The binder, a nanobody, covers a surface made of a short strand, neighbouring helices and loops, and the hydrophobic C-terminal stretch of the target chain. The target is a LytTr DNA-binding domain-containing protein from Chitinophaga, and the chain shown may be just one domain of it.

Target sequence: MPTKGGIRKMINSNQIIYIKVHLTNSIIKFSDGHSLVMQLSLKQFEARLPPELFCRTHRNYIVCLDHVISVAESHIAVTAEKEGIPLSENYKKNFYSHFIVI

Starting nanobody: EVQLVESGGGVVQPGRSLRLSCAASGFSVSSGFVHWVRQAPGKGLEWIGYIGIGGSTAYNPSLKSLVTISRDDSTNTLYLQMNSLRAEDTAIYYCAKKRRGRGLLYGGFVFGYWGKGTLVTVSS

This is the structural model for those sequences.
Amino acid sequence: MPTKGGIRKMINSNQIIYIKVHLTNSIIKFSDGHSLVMQLSLKQFEARLPPELFCRTHRNYIVCLDHVISVAESHIAVTAEKEGIPLSENYKKNFYSHFIVI
Amino acid sequence: EVQLVESGGGVVQPGRSLRLSCAASGFSVSSGFVHWVRQAPGKGLEWIGYIGIGGSTAYNPSLKSLVTISRDDSTNTLYLQMNSLRAEDTAIYYCAKKRRGRGLLYGGFVFGYWGKGTLVTVSS
């Protein structure tokens, strides 16, 4: 399991696209296509990740805001990922608070 | 003022390659992320990829084998190399960049700065 310093290095290099629930663990998806399984819940990730860069979008997903490309009604398109990241109703208010909507 | 200017578009035969340029001013291309986006006639915008800090790149998985993004920091220019062009690659190609600070959402997209685009037509 990466240390807190290891997680910061991954954040600083902007490699993390999103984090999703996997069984009792989480998967970090990276921009180069690899993944890392971690024994942390999304709640624990939220406590450790900078909130200006990472945002919970669904009970099962945290997205890196730097990797967001576009936002649809229930999905977020991100870099280097074919499938959209879900954006559920309970998370929309906080998600949109990161943007000036025109 | 941030400006992005695309060039290199034109008519090209299927199967050929083409390199587009995006000349940037008002910021350093090495200091952030600059993206390529395209729009085919009658279609929505399609994200192609980016080049970012340290020269890191990421691509639309559907286009990954066909495109390469690079940059030249000394001329403050980024490039989109496209190979094995097909008729469906006919589009206006844009470079785009996020605004500093809180993001900007316009038409569902997060980019606050866009070039005027360069037209690529793939036709025999």
């Amino acid at each position: 399991m990466p240390t807190k310093g290891g997680i910061r290095k991954m954040i600083n290099s902007n490699q993390i696209i999103y984090i999703k629930v996997h069984l009792t663990n989480s998967i970090i998806k990276f921009s180069d296509g690899h993944s890392l399984v971690m024994q942390l819940s999304l709640k624990q990730f939220e406590a450790r990740l900078p909130p200006e860069l990472f945002c919970r979008t669904h009970r099962n997903y945290i997205v890196c805001l730097d990797h967001v490309i576009s936002v649809a009604e229930s999905h977020i398109a991100v870099t280097a990922e074919k499938e959209g990241i879900p954006l559920s109703e309970n998370y929309k208010k906080n998600f949109y608070s990161h943007f000036i909507v025109i | 003022e941030v400006q992005l200017v695309e060039s290199g578009g034109g008519v090209v035969q299927p199967g050929r390659s083409l390199r587009l340029s995006c000349a940037a001013s008002g910021f350093s291309v090495s200091s952030g992320f600059v993206h390529w986006v395209r729009q085919a006639p009658g279609k929505g915008l399609e994200w192609i990829g980016y080049i970012g800090i340290g020269g890191s790149t990421a691509y639309n998985p559907s286009l990954k084998s066909l495109v390469t993004i690079s940059r030249d920091d000394s001329t403050n220019t980024l490039y989109l190399q496209m190979n094995s062009l097909r008729a469906e690659d006919t589009a206006i190609y844009y470079c785009a960049k996020k605004r500093r600070g809180r993001g900007l959402l316009y038409g569902g997209f997060v980019f606050g700065y866009w070039g005027k685009g360069t037209l690529v037509t793939v036709s025999s």

Numbering is sequential along each chain and follows no antibody scheme. All structures here are computed, and each effect on binding reflects a calculated interface score rather than a measurement.

In the starting model, the binder's CDR3 loop makes most of the contacts, lying against target residues Leu65, Asp66, Val68 to Val71, and Tyr96 to Ile102. Binder residues Phe33, Trp47, Tyr50 and Pro61 cover an adjoining patch that includes the target's Asn14, His67 and Thr79 to Lys82. Each trial edits the baseline, meaning the best design so far, and is compared with it.

Trial 1 makes the edit Tyr50Leu in CDR2, where the tyrosine rests against target His67 and Thr79. Predicted binding is weaker, and Tyr50 stays. The variant cannot be placed reliably on the target, so its contacts are unknown. A leucine may be unable to cover this fairly polar patch as a broad aromatic ring does.

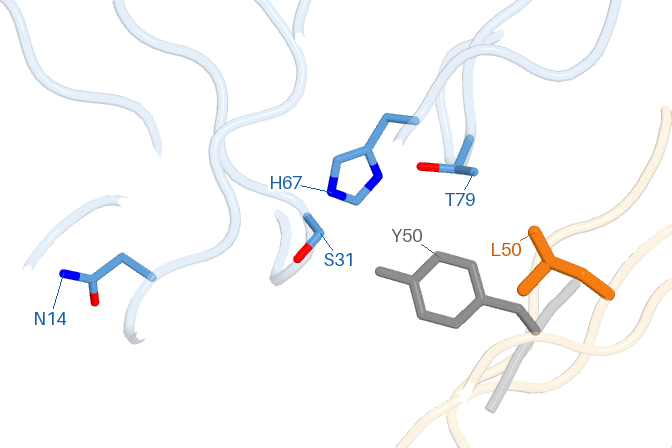
Tyr50Leu, with the old side chain in gray, the new one in orange, and target Asn14, Ser31, His67 and Thr79 in blue. In every panel, a dashed line is a polar contact in that particular model; the description keeps to bonds found in a majority of the models.

Trial 2 is Val110Tyr in CDR3. The valine sits against target Val68, Ile69 and Phe99, and its backbone hydrogen-bonds with that of Ile69. The variant comes out far behind in the prediction and is dropped. No dependable pose emerges, but a tyrosine is plausibly too large for a spot where the two backbones run so close.

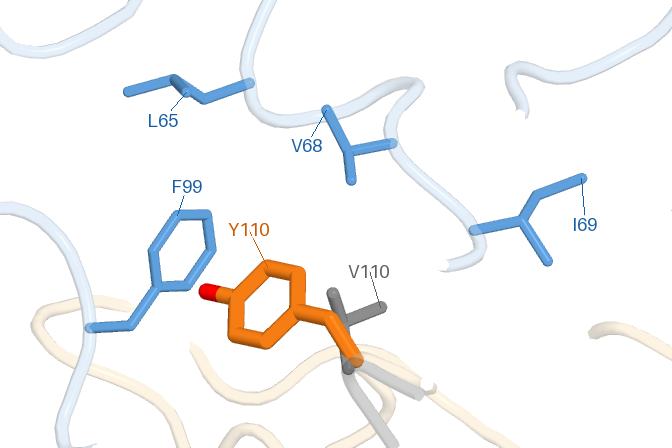
Val110Tyr beside target Leu65, Val68, Ile69 and Phe99.

Trial 3, Gly103Ala, adds a methyl group to a CDR3 residue whose main chain hydrogen-bonds with those of target His98 and Ile100. Predicted affinity is much lower, and the baseline is unchanged. The modelled complex is too uncertain to read, and the known contacts do not explain why so small an addition costs so much.

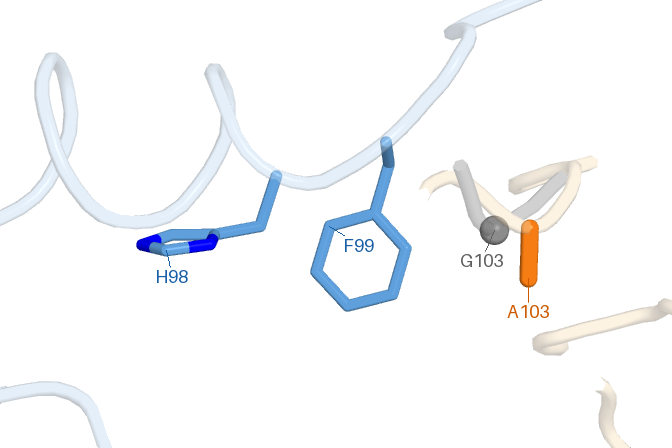
Gly103Ala with target His98 and Phe99.

Trial 4 is Gly108Tyr, at a CDR3 glycine that pairs backbone to backbone with target Val71. The edit is predicted to be strongly deleterious and is not kept. The variant has no trustworthy placement. One inference is that a bulky ring crowds the target strand and interferes with the close approach that backbone pairing needs.

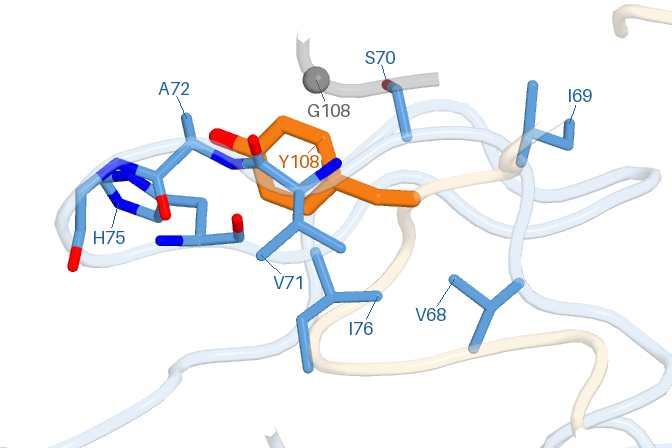
Gly108Tyr laid onto the baseline's pose, with target Val68 to Glu73, His75 and Ile76.

Trial 5 tests Arg99Tyr in CDR3, where the arginine only grazes target Ile100. The variant is inferior by the score, so Arg99 remains. Its pose is uncertain, and the arginine's marginal contact does little to explain the result. An indirect effect, through charge or the shape of the loop, is possible.

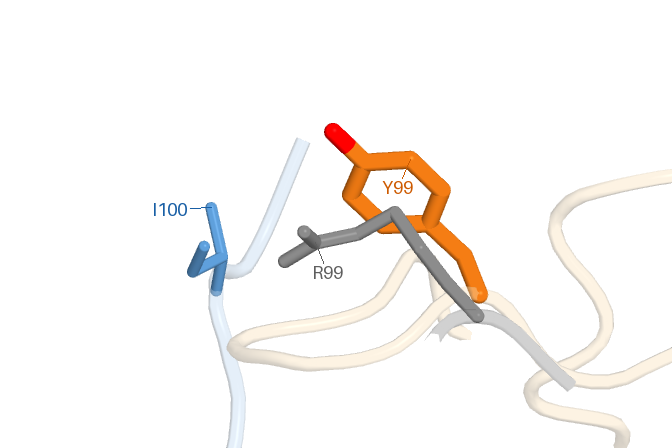
Arg99Tyr superimposed on the baseline's pose, next to target Ile100.

Trial 6 moves to CDR1 with Phe33Arg, replacing a ring that leans on target Asn14. Predicted binding is stronger, and Arg33 enters the baseline. The arginine hydrogen-bonds to the backbones of target Asn14 and Asp66, and it both bonds to and lies against His67. This polar corner probably suits a long hydrogen-bond donor, which can engage groups that a phenyl ring merely covers.

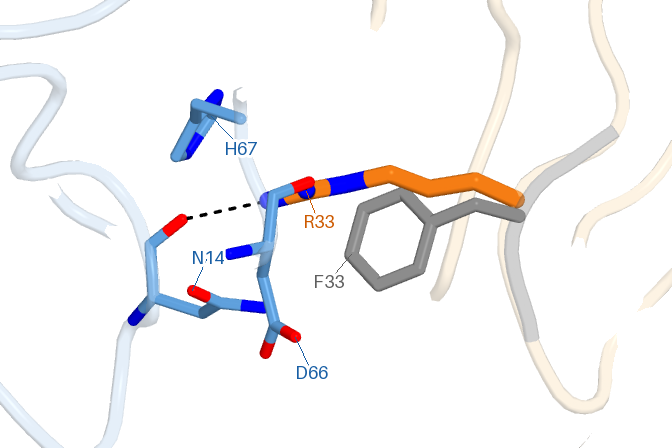
Phe33Arg among target Asn14, Asp66 and His67.

Trial 7 is Ala58His in CDR2, where the alanine is in faint contact with target Ser31 and Ala80. The variant comes out behind in the prediction, and Ala58 is retained. The histidine only brushes Ser31. Meanwhile, binder Arg33 and Tyr50 lose their packing against target His67, and binder Pro61 loses its contact with target Glu81. The larger side chain seems to unsettle its neighbours while adding little itself.

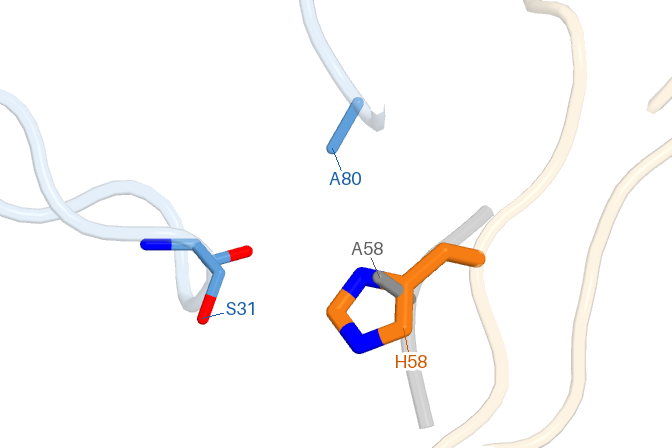
Ala58His near target Ser31 and Ala80.

Trial 8, Val110Thr, exchanges a methyl group for a hydroxyl. In the current baseline, the valine touches target Val68 and Ile69 and pairs with the Ile69 backbone. The edit is predicted to be beneficial and is carried forward with Arg33. Threonine keeps the pairing, lies against target Val68 and Phe99, and adds hydrogen bonds to the backbones of Val68 and Ile69, although binder Arg33 loses its bond to target Asp66. The likely advantage is a side chain of valine's size and shape that can also satisfy polar groups along the strand edge.

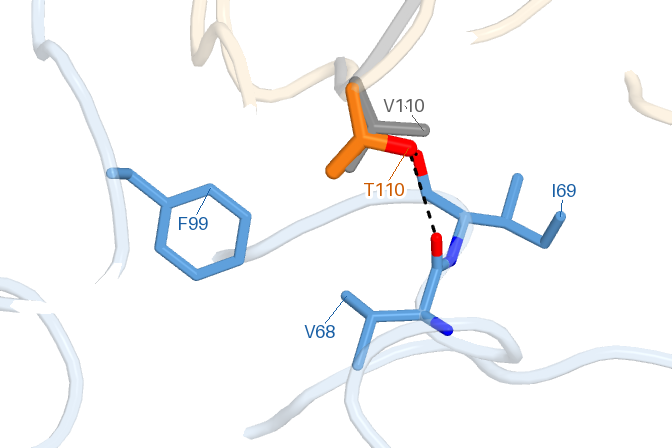
Val110Thr with target Val68, Ile69 and Phe99.

Trial 9 makes the edit Arg102Tyr in CDR3. The arginine hydrogen-bonds to the backbones of target Ser97 and Phe99 and rests on Phe99 and Ile100. Predicted affinity is lower, so Arg102 stays. Tyrosine retains only the Ile100 contact. Elsewhere, binder Arg33 regains its bond to target Asp66 and binder Thr110 meets target Ile69, without making up the difference. Arginine may be the better partner for the carbonyls exposed where the target helix ends.

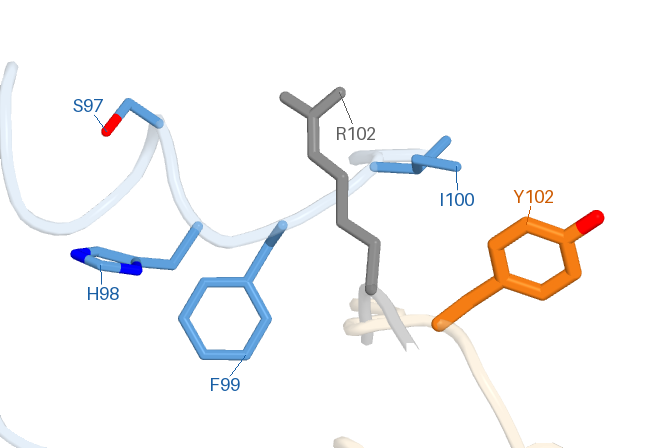
Arg102Tyr alongside target Ser97, His98, Phe99 and Ile100.

Trial 10 is Phe111Val, at a CDR3 ring that lies on target Ile69. By the score the variant is far inferior, and it is set aside. The prediction settles on no reliable arrangement. Valine may be too short to cover Ile69, or the ring may also support the binder's own loop.

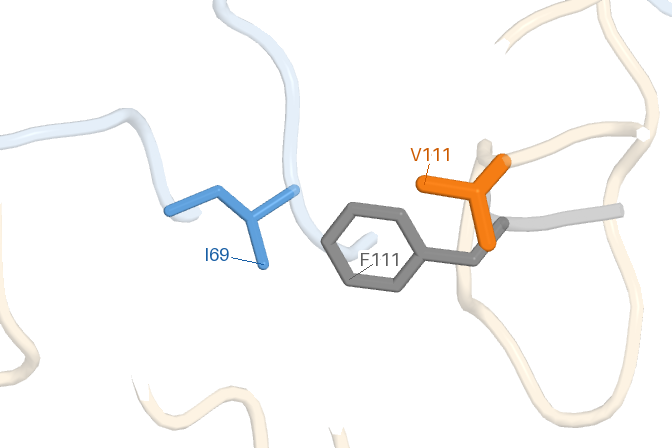
Phe111Val next to target Ile69.

Trial 11 tests Gly108Met, at the glycine that shares a backbone hydrogen bond with target Val71. Predicted binding is weaker, and the baseline keeps glycine. Methionine preserves the bond and adds contacts with target Val71 and Ala72, so the contacts alone do not explain the loss. Taken with the tyrosine result, this suggests that the loop benefits from glycine's small size or backbone freedom here.

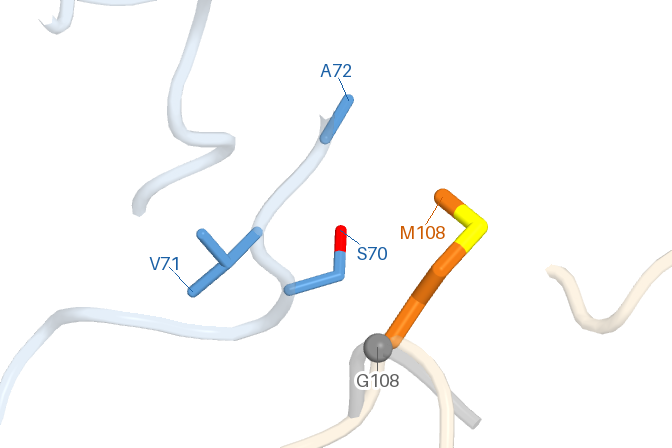
Gly108Met with target Ser70, Val71 and Ala72.

Trial 12 is Gly103Gln. In the current baseline, this glycine pairs with the backbone of target Ile100. The variant comes out ahead in the prediction, and Gln103 joins Arg33 and Thr110. Glutamine keeps the pairing, lies against target Phe99 and hydrogen-bonds to the backbone of target Leu65, while binder Lys98 gives up its bond to target Asp66. Its length and polar tip probably earn contacts that alanine cannot make, though the alanine edit belongs to an earlier baseline. One unfavorable substitution evidently does not rule out a position.

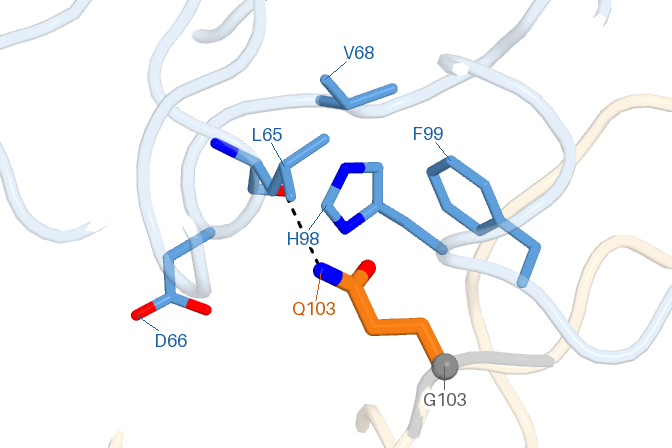
Gly103Gln among target Leu65, Asp66, Val68, His98 and Phe99.

Trial 13, Phe109Gln, replaces a CDR3 ring that contacts target Ile69 and Ser70. The edit is predicted to be neutral, and the baseline keeps Phe109. Glutamine makes only glancing contact with the same residues. Since losing the closer fit changes little, the ring appears to contribute little.

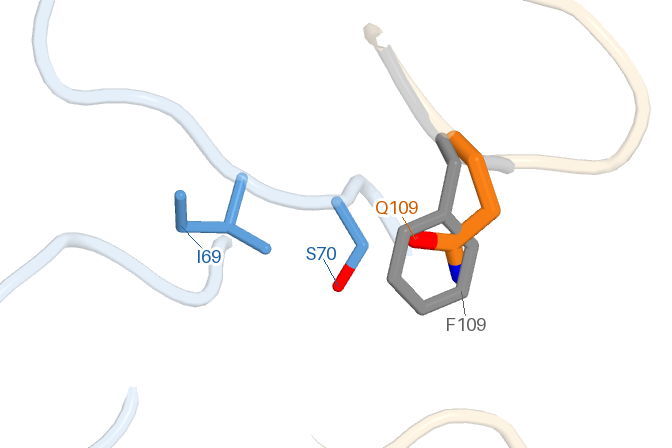
Phe109Gln beside target Ile69 and Ser70.

Trial 14 is Tyr106Val in CDR3, where the tyrosine leans on target Ile102. Predicted affinity is about the same, so the edit is not adopted. Valine still meets Ile102, and binder Arg33 recovers its hydrogen bond to the backbone of target Asp66. A small hydrophobic side chain seems to be enough at this end of the site.

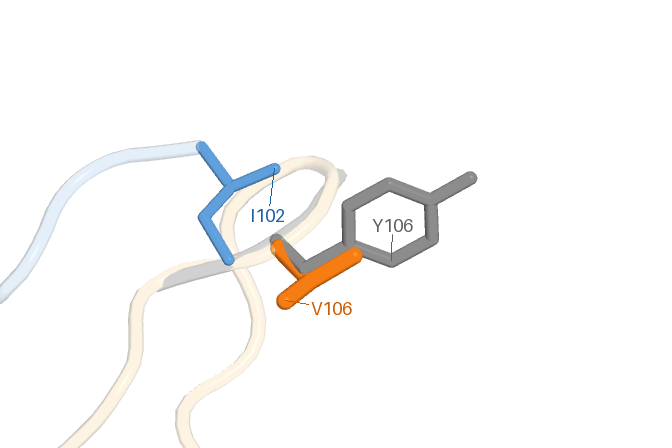
Tyr106Val with target Ile102.

Trial 15 tests Ala58Phe, at the CDR2 alanine that just reaches target Ser31 and Ala80. The edit is predicted to be deleterious, and alanine stays. The ring settles against both residues, but binder Arg33 loses its hydrogen bond to target His67 and binder Pro61 no longer lies against Ala80. As with histidine, added bulk here appears to come at the expense of neighbouring contacts.

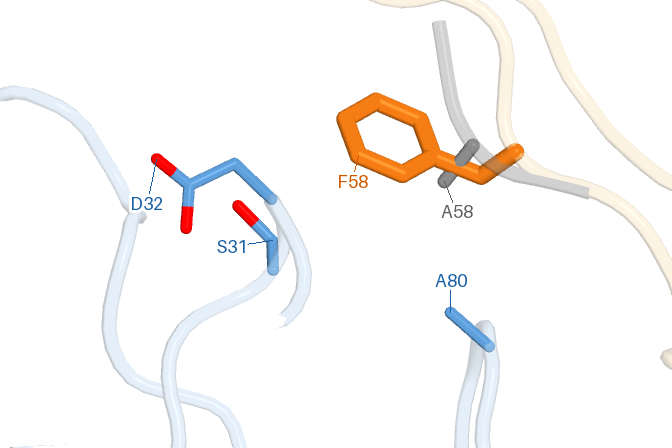
Ala58Phe near target Ser31, Asp32 and Ala80.

Trial 16 makes the edit Lys98Ile in CDR3, where the lysine hydrogen-bonds to the backbone of target Val68. Predicted binding is much weaker, and Lys98 is retained. The variant's placement is too doubtful to yield contacts. Isoleucine is shorter, branched and has no side-chain donor, so it probably removes a polar anchor and may also alter the base of the loop.

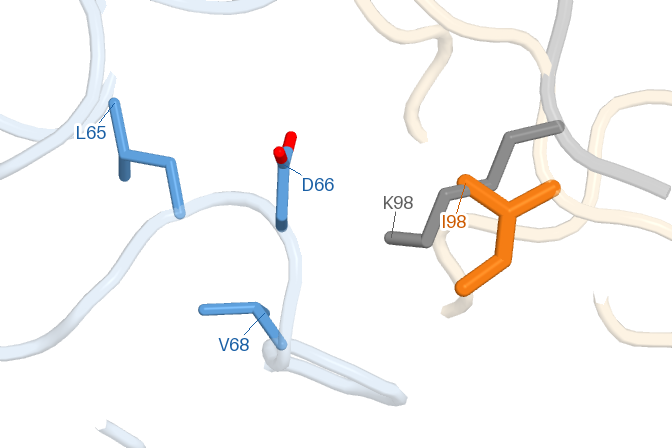
Lys98Ile with target Leu65, Asp66 and Val68.

Trial 17 is Thr110Met. The threonine touches target Val68 and Ile69, hydrogen-bonds to both their backbones, and pairs with Ile69 through its own main chain. The variant falls far behind in the prediction, and Thr110 stays. Methionine keeps the pairing and contacts target Val68, Ile69 and Phe99, but the side-chain hydrogen bonds are gone. Binder Lys98 gains bonds to target Leu65 and Asp66, as does binder Arg102 to target His98. However, binder Gln103 loses its bond to Leu65, and binder Leu105 its contact with Phe99. The likely cost is the missing hydroxyl together with extra bulk that rearranges the loop.

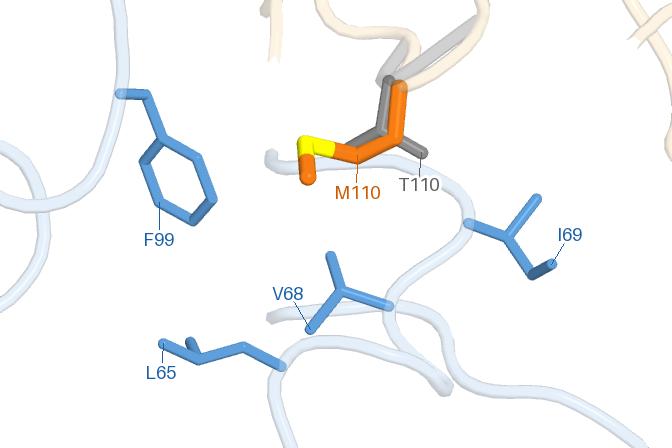
Thr110Met among target Leu65, Val68, Ile69 and Phe99.

The best design overall is the baseline from trial 12, carrying Phe33Arg, Gly103Gln and Val110Thr. Its predicted binding is far stronger than that of the starting nanobody, and its interface is modelled with moderate confidence.

Final nanobody: EVQLVESGGGVVQPGRSLRLSCAASGFSVSSGRVHWVRQAPGKGLEWIGYIGIGGSTAYNPSLKSLVTISRDDSTNTLYLQMNSLRAEDTAIYYCAKKRRGRQLLYGGFTFGYWGKGTLVTVSS

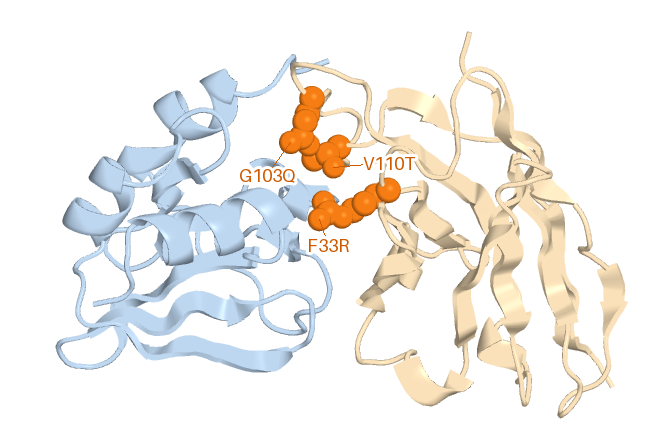
The whole final complex, with the target in pale blue, the binder in pale orange, and the side chains that differ from the start as orange spheres.

Against this target, the predictions favor a CDR3 that pairs with exposed backbone and covers the hydrophobic side chains beside it. Binder positions 108 and 110 pair with target Val71 and Ile69, while positions 103 and 105 pair with the target's C-terminal stretch. Binder Phe111 covers target Ile69, and its ring is much preferred to valine. Binder Leu104, Leu105, Trp47 and Pro61 supply further packing in the model, although no trial tests them.

The predicted gains all come from side chains that hydrogen-bond to the target's backbone: a long donor, arginine, at binder position 33, a glutamine with reach at 103, and a compact threonine at 110. The predictions also favor keeping the binder's Lys98, Arg99 and Arg102, the aromatic Tyr50, and the small Ala58 and Gly108. Positions 106 and 109 each tolerate the one non-aromatic replacement tried. What they disfavor is bulk at binder positions 58, 108 and 110, even when it adds contacts, along with alanine at 103 and the exchange of the long donors at 98 and 102 for hydrophobic or aromatic side chains.